# Nanobody design against a Hahellaceae ATP-dependent zinc protease

Target, an ATP-dependent zinc protease from Hahellaceae (possibly one domain): MKGLVGWREWVGLPDLGIRYLKAKIDTGAKTCSLHAMHIKIVEQDGMRYARFHTSPVQGRSHALVLCQAPLVDVRDVTNSGGQTETRYVIHTHMRFRDHSFDCEMTLTERGDMAFQMLVGRNALRNRFIVDSGGSFLQGKPPQIIPVPKSARKPAKPKTVRKTVPKQADSD

Starting nanobody, numbered sequentially along the chain: EVQLVESGGGLVQAGGSLGLSCSASGLIFSLGAMGWYRQAPGKQREFVARIYRDGSTEYADTVKGRFTISRDNAKNTVYLQMNSLKPEDTAVYYCSSSYSAIVQYWGQGTLVTVSS

All structures and binding effects here are computed rather than measured.

## Round 1

What happens with arginine in place of the binder's Leu31 (CDR1) and serine in place of Asp54 (CDR2)?

The modelled interface deteriorates sharply, leaving no reliable binding pose. In the starting design, Leu31 rests against the target's Leu66 and Gln68, while Asp54 touches Pro14 and forms a salt bridge with Arg95. Charge beside a hydrophobic patch, or the missing bridge, could be responsible.

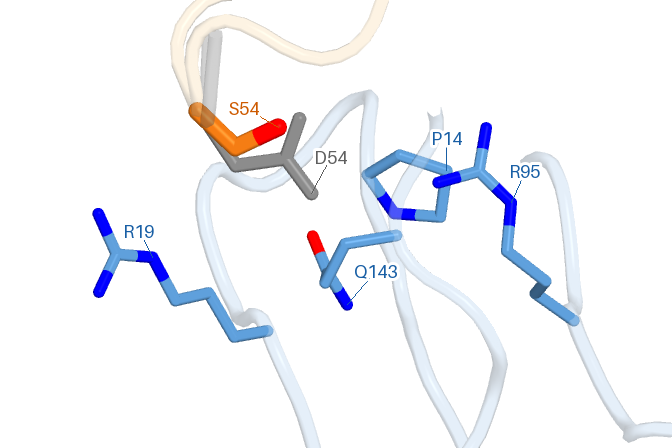
Serine at 54 near target Pro14 and Arg95, with the old side chain gray, the new orange and the target blue. Here and below, any dashes link polar atoms that lie close in one sampled model; only those that persist from model to model count as bonds in the text.

## Round 2

How does the binder fare with phenylalanine in place of Tyr99 and threonine in place of Tyr105, both in CDR3?

It is a poorer predicted binder than the start. Phe99 keeps the target's Tyr49, Gln68 and Pro70 but loses Ala69. The short Thr105 only grazes Asp45, which tyrosine hydrogen-bonds. The binder shifts, breaking its Gly26 backbone bond to target Gln44.

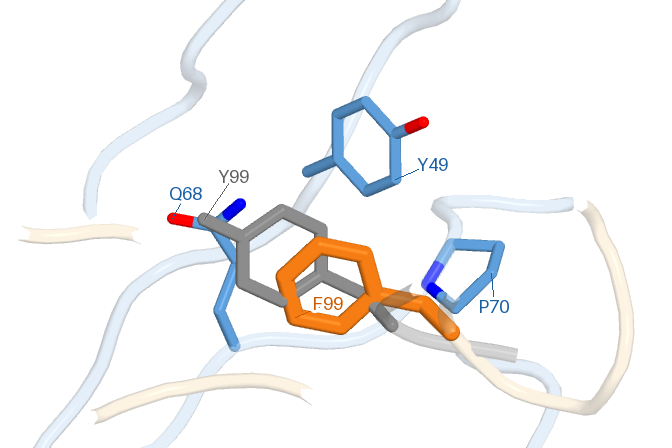
Phenylalanine at 99 with target Tyr49, Gln68 and Pro70.

## Round 3

What follows from alanine in place of Ser100 and serine in place of Ala101, in CDR3?

The pair is predicted to boost binding and becomes the running best. Both old residues hardly reach the target. Now Ala100 sits against its His93 and makes a backbone hydrogen bond to Asp15, while Ser101 bonds to Asp102 through backbone and hydroxyl. As the binder resettles, its Glu58 pairs with target Arg95 and its Tyr99 bonds to Gln68.

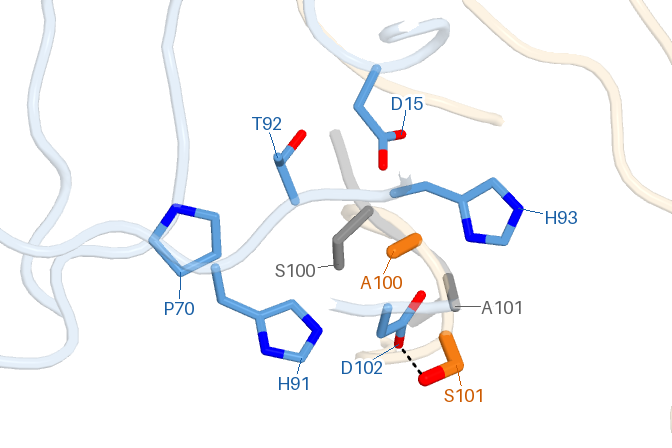
Alanine at 100 and serine at 101 with target Asp15, His93 and Asp102.

## Round 4

What do tyrosine in place of Leu31 (CDR1) and serine in place of Arg53 (CDR2) do?

The variant comes out behind in the prediction. Tyr31 extends contact from the target's Leu66 to Cys67 and Gln68. Ser53 bonds to the backbone of target Pro14, Asp15 and Gly17, but gives up arginine's bonds to Leu16 and Leu66. The binder's Tyr99, Ala100 and Ser101 also lose contacts, perhaps outweighing the gains.

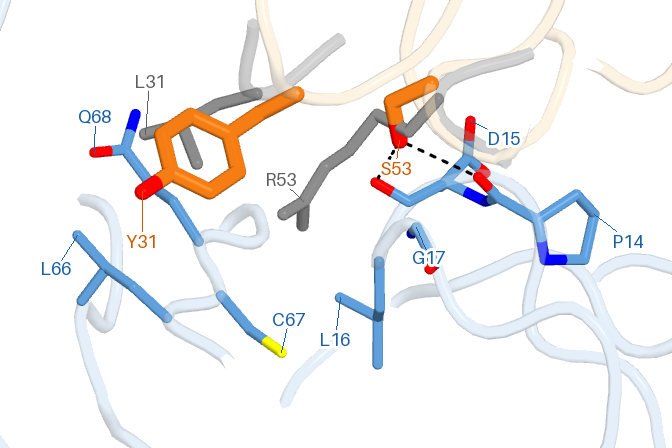
Tyrosine at 31 and serine at 53 with target Pro14–Gly17 and Leu66–Gln68.

## Round 5

How do leucine in place of Glu58 (CDR2) and histidine in place of Ala100 (CDR3) affect the binder?

It is expected to be a much weaker binder, with no convincing pose. Leucine cannot maintain Glu58's salt bridge to target Arg95, and histidine may crowd the space Ala100 occupies between target Asp15 and His93.

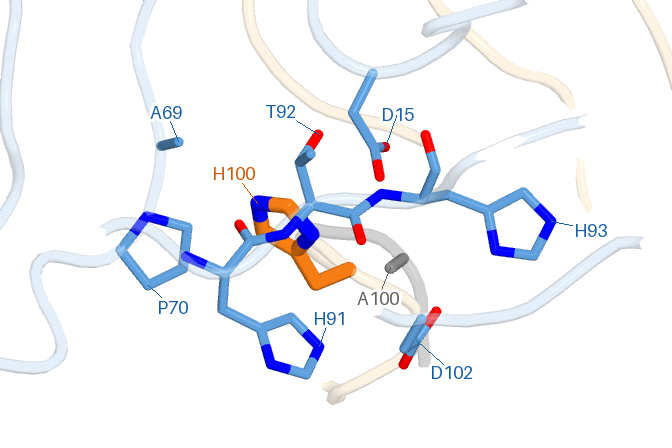
Histidine at 100 near target Asp15, His93 and Asp102.

## Round 6

What comes of leucine in place of Arg53 (CDR2) and valine in place of Tyr99 (CDR3)?

Predicted binding diminishes greatly, and no dependable pose emerges. Leucine cannot donate Arg53's hydrogen bonds to the backbone of target Leu16 and Leu66. Valine lacks both the ring that covers the target's Tyr49 and Pro70 and a polar group for Gln68.

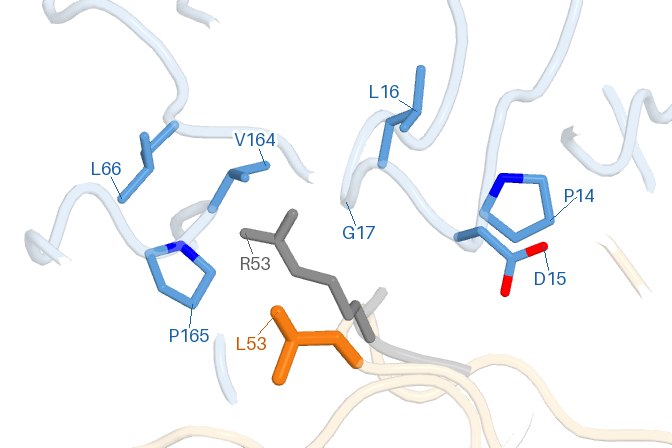
Leucine at 53 near target Leu16, Gly17 and Leu66.

## Round 7

What is the effect of phenylalanine in place of both Leu31 and Gly32, in CDR1?

This is a better predicted binder and the new running best. The binder shifts, and Phe31 adds target Gln68 to leucine's contact with Leu66, plausibly because a ring covers more surface. Like glycine, Phe32 makes no lasting target contact. It might shape the loop, but neither mutation is tested alone.

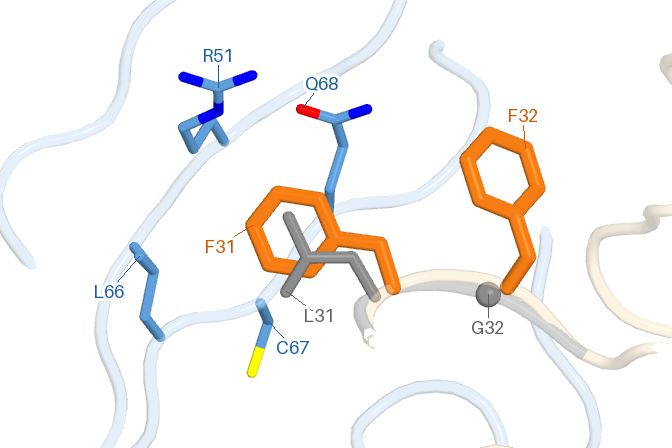
Phenylalanines at 31 and 32 with target Arg51, Leu66 and Gln68.

## Round 8

Where do valine in place of Gly26 (CDR1) and asparagine in place of Arg53 (CDR2) leave the design?

It falls far behind in the prediction, without a credible pose. Gly26 bonds to target Gln44 through its backbone, whose shape valine could restrict. Asparagine is probably too short to lie along the target's Asp15–Gly17 and reach Leu66 as arginine does.

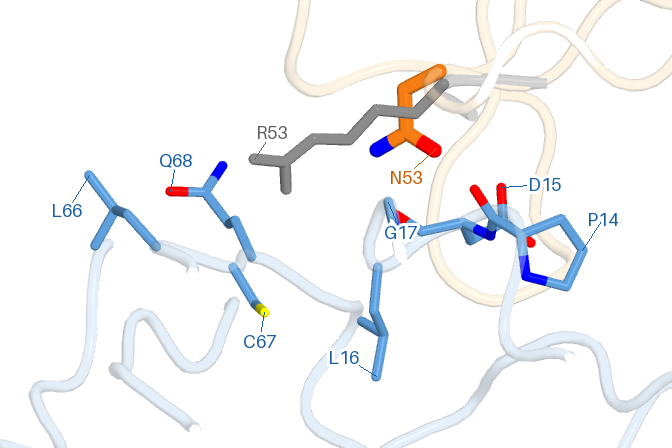
Asparagine at 53 near target Asp15–Gly17 and Leu66.

## Round 9

What happens with threonine in place of Tyr52 (CDR2) and valine in place of Ile102 (CDR3)?

The result is a far poorer predicted binder with no reliable pose. Tyr52 spans the target's Pro14, Asp15 and His93, and the binder's Ile102 leans on His91. Both replacements are smaller and may leave gaps.

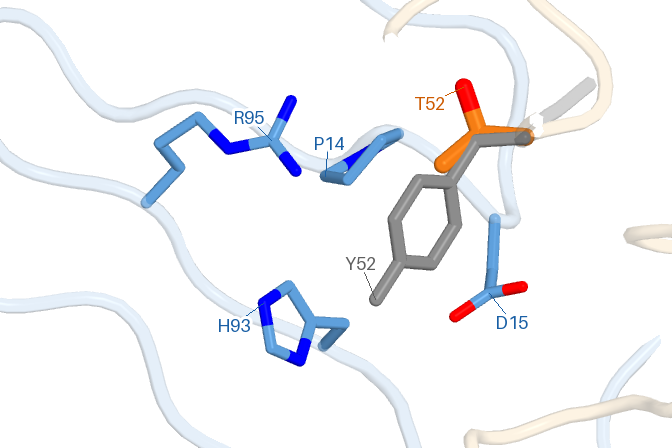
Threonine at 52 near target Pro14, Asp15 and His93.

## Round 10

How does CDR2 respond to phenylalanine in place of Asp54 and threonine in place of Ser56?

The modelled interface deteriorates. Asp54 touches target Pro14, Gly17 and Arg19 and shares a backbone hydrogen bond with Pro14, whereas Phe54 meets only Gly17. Thr56 touches target Arg95 without serine's hydrogen bond. This edge seems to suit small polar residues.

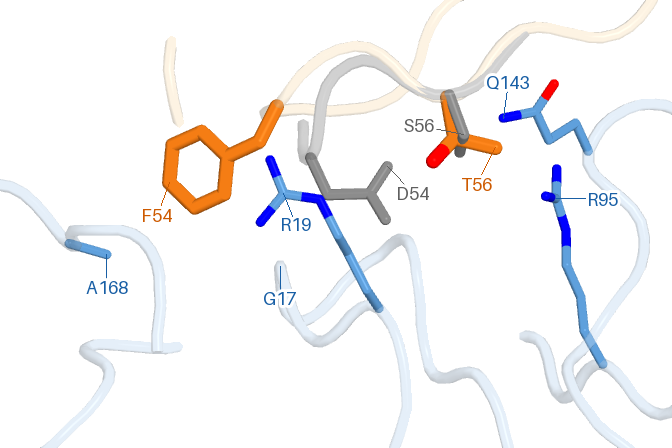
Phenylalanine at 54 and threonine at 56 with target Gly17, Arg19 and Arg95.

## Round 11

What results from glutamate in place of Ser56 (CDR2) and glycine in place of Tyr105 (CDR3)?

The pair is predicted to diminish binding greatly. Glu56 turns a hydrogen bond with target Arg95 into a salt bridge, but Gly105 abandons tyrosine's bond to Asp45 and its contacts with Asp45 and Met47. The binder's Asp54 and Ala100 lose contacts too, so one new charge pair apparently cannot compensate.

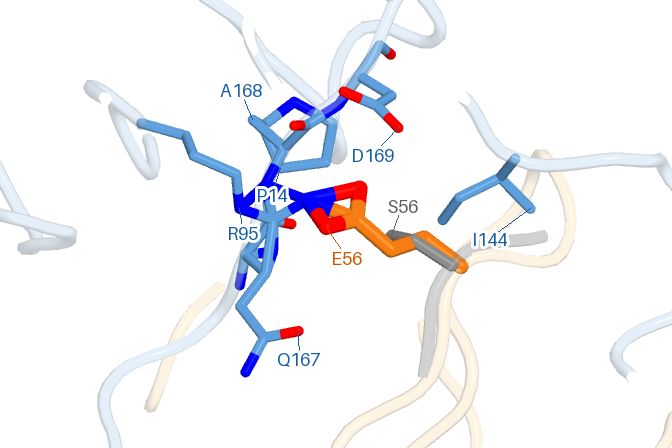
Glutamate at 56 with target Pro14 and Arg95.

## Round 12

What changes with isoleucine in place of Tyr52 (CDR2) and phenylalanine in place of Tyr105 (CDR3)?

A much weaker binder is expected. Ile52 keeps target Pro14 and Asp15 but misses His93. Phe105 still touches Asp45 and Met47, yet has no hydroxyl to bond with Asp45. In the shifted pose, the binder's framework Val2 gains contacts while Asp54 loses several.

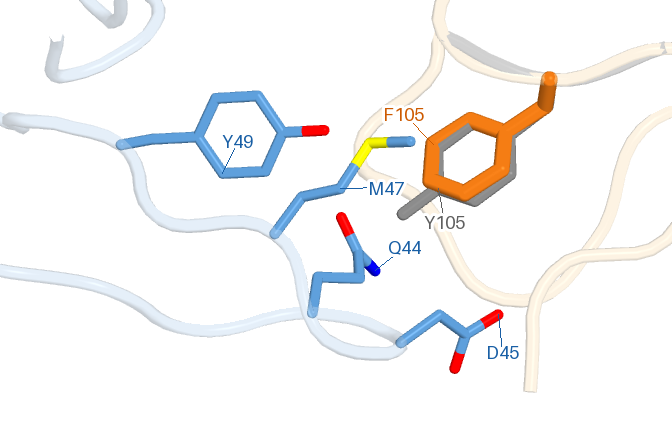
Phenylalanine at 105 with target Asp45 and Met47.

## Round 13

How do proline in place of Ser56 (CDR2) and valine in place of Ala100 (CDR3) fare?

They come out far behind in the prediction. Pro56 cannot keep serine's hydrogen bond to target Arg95. Val100 retains the Asp15 bond and His93 contact, adding His91, Thr92 and Asp102. Its bulk may displace neighbours, since the binder's Ile102 leaves His91 and its Asp54 leaves Pro14.

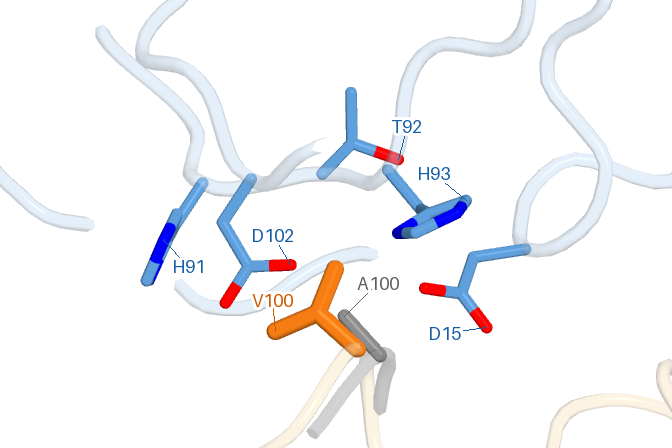
Valine at 100 with target Asp15, His91–His93 and Asp102.

## Round 14

What do arginine in place of Tyr99 and phenylalanine in place of Tyr105 bring to CDR3?

Predicted binding drops steeply, and no trustworthy pose remains. Flexible, charged arginine may fit badly where Tyr99's ring lies against target Tyr49 and Gln68–Pro70. Phe105 again lacks the hydroxyl for target Asp45.

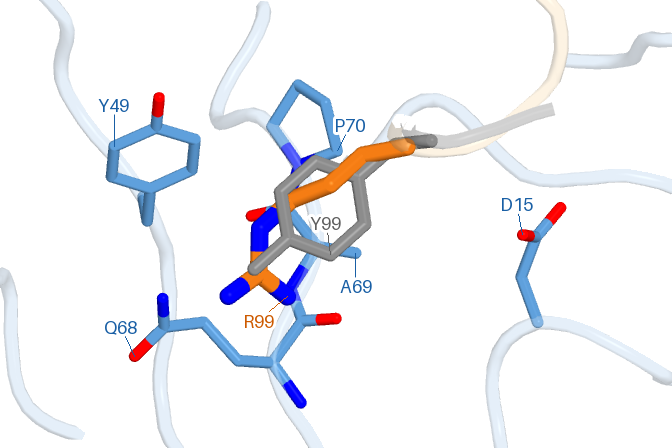
Arginine at 99 near target Asp15, Tyr49 and Pro70.

## Round 15

What follows from lysine in place of Ala33 (CDR1) and phenylalanine in place of Tyr105 (CDR3)?

The modelled interface deteriorates severely. Lys33 forms a salt bridge with target Asp15, which alanine only brushes. However, Phe105 loses the Asp45 bond and Met47 contact, and the binder's Ala100 and Ile102 come away from target His93 and His91. Those losses probably outweigh the bridge.

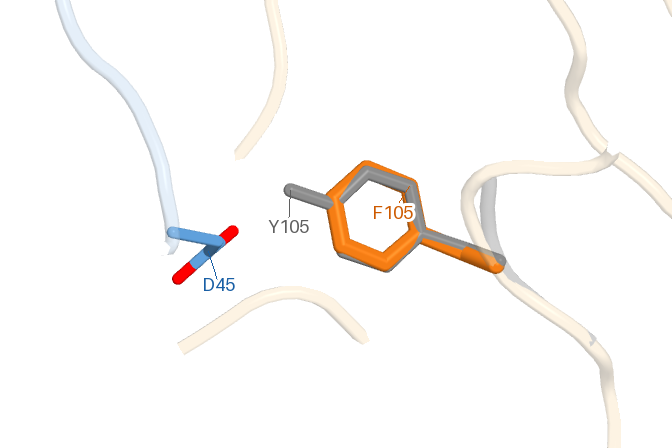
Phenylalanine at 105 with target Asp45.

## Round 16

What is the effect of glycine in place of Ser30 (CDR1) and histidine in place of Tyr99 (CDR3)?

The variant comes out ahead in the prediction and becomes the running best. His99 loses target Ala69 but keeps Tyr49, Pro70 and the Gln68 bond, and adds a hydrogen bond to Asp15. Its compact ring, with two nitrogens, seems suited to this partly polar site. Neither residue at 30 contacts the target steadily, though glycine could help indirectly.

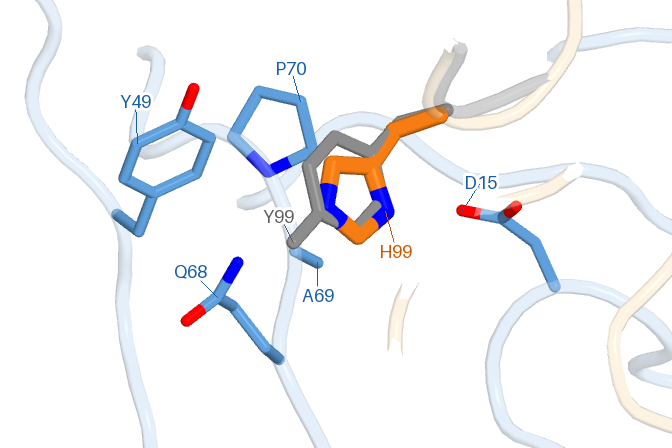
Histidine at 99 with target Asp15, Tyr49, Gln68 and Pro70.

## Round 17

What happens with glycine in place of Arg53 (CDR2) and threonine in place of Ser101 (CDR3)?

This is a much poorer predicted binder, lacking a convincing pose. Glycine removes the side chain that lies along target Asp15–Gly17 and bonds to Leu66. Threonine keeps a hydroxyl, but its methyl might disturb the hydrogen bonds to target Asp102.

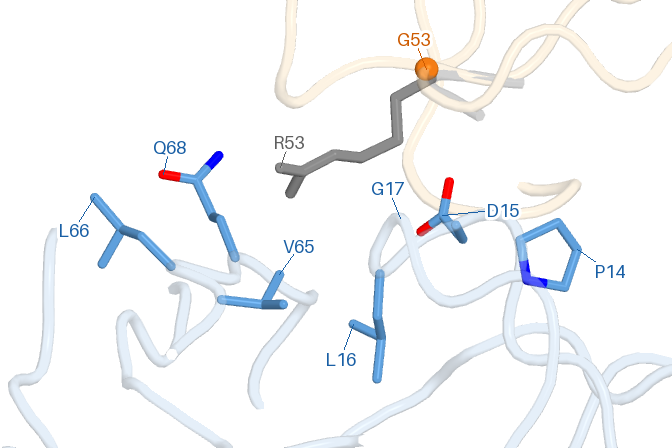
Glycine at 53 near target Asp15–Gly17 and Leu66.

## Round 18

How does the binder fare with serine in place of Arg53 (CDR2) and asparagine in place of His99 (CDR3)?

Binding is expected to be far weaker, with no dependable pose. Serine lacks arginine's reach toward target Leu66. Asparagine can form hydrogen bonds, but has no ring to lay against the target's Tyr49 and Pro70.

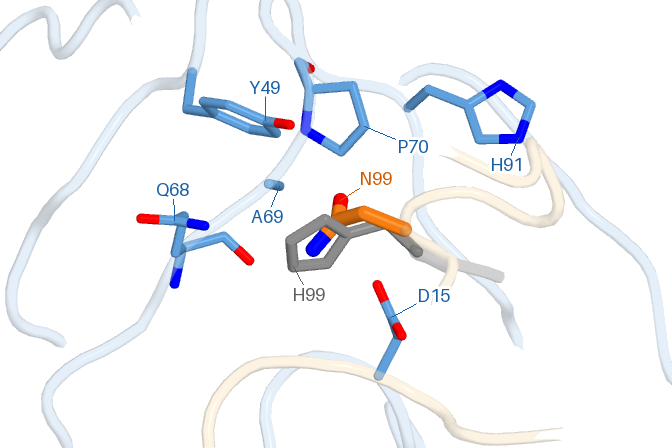
Asparagine at 99 near target Asp15, Tyr49 and Pro70.

## What this target wants

The overall best, from round 16, is a far better predicted binder than the start, with a confidently modelled interface. It carries Gly30, Phe31, Phe32, His99, Ala100 and Ser101.

Final sequence: EVQLVESGGGLVQAGGSLGLSCSASGLIFGFFAMGWYRQAPGKQREFVARIYRDGSTEYADTVKGRFTISRDNAKNTVYLQMNSLKPEDTAVYYCSSSHASIVQYWGQGTLVTVSS

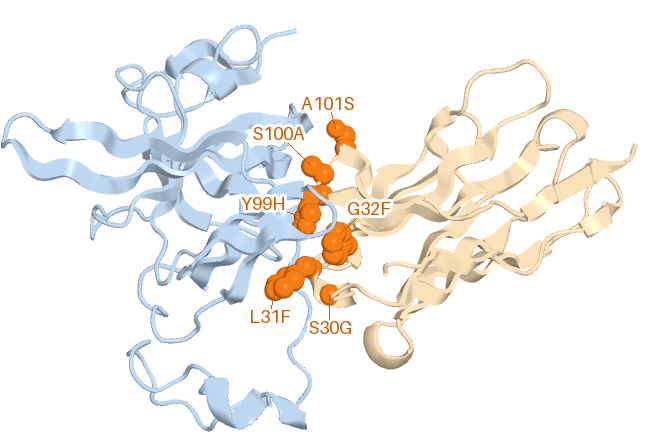
The final complex, with the target pale blue, the binder pale orange and changed side chains as orange spheres.

Because mutations come in pairs, individual preferences are inferences. In CDR3, the predictions favor a polar ring at 99 linking target Asp15 and Gln68, alanine at 100 against His93, serine at 101 for Asp102, isoleucine at 102 on His91, and tyrosine at 105 for Asp45 and Met47.

In CDR1, they favor phenylalanine at 31 over target Leu66–Gln68. In CDR2, they favor Tyr52 across target Pro14, Asp15 and His93, the long Arg53 reaching Leu66's backbone, Asp54 beside Pro14, and Ser56 and Glu58 engaging Arg95.

The predictions argue against shortening Tyr52 or Arg53, removing the ring at 99, enlarging Ala100 or dropping Tyr105's hydroxyl. They also disfavor gaining a salt bridge or extra packing while established contacts are lost elsewhere.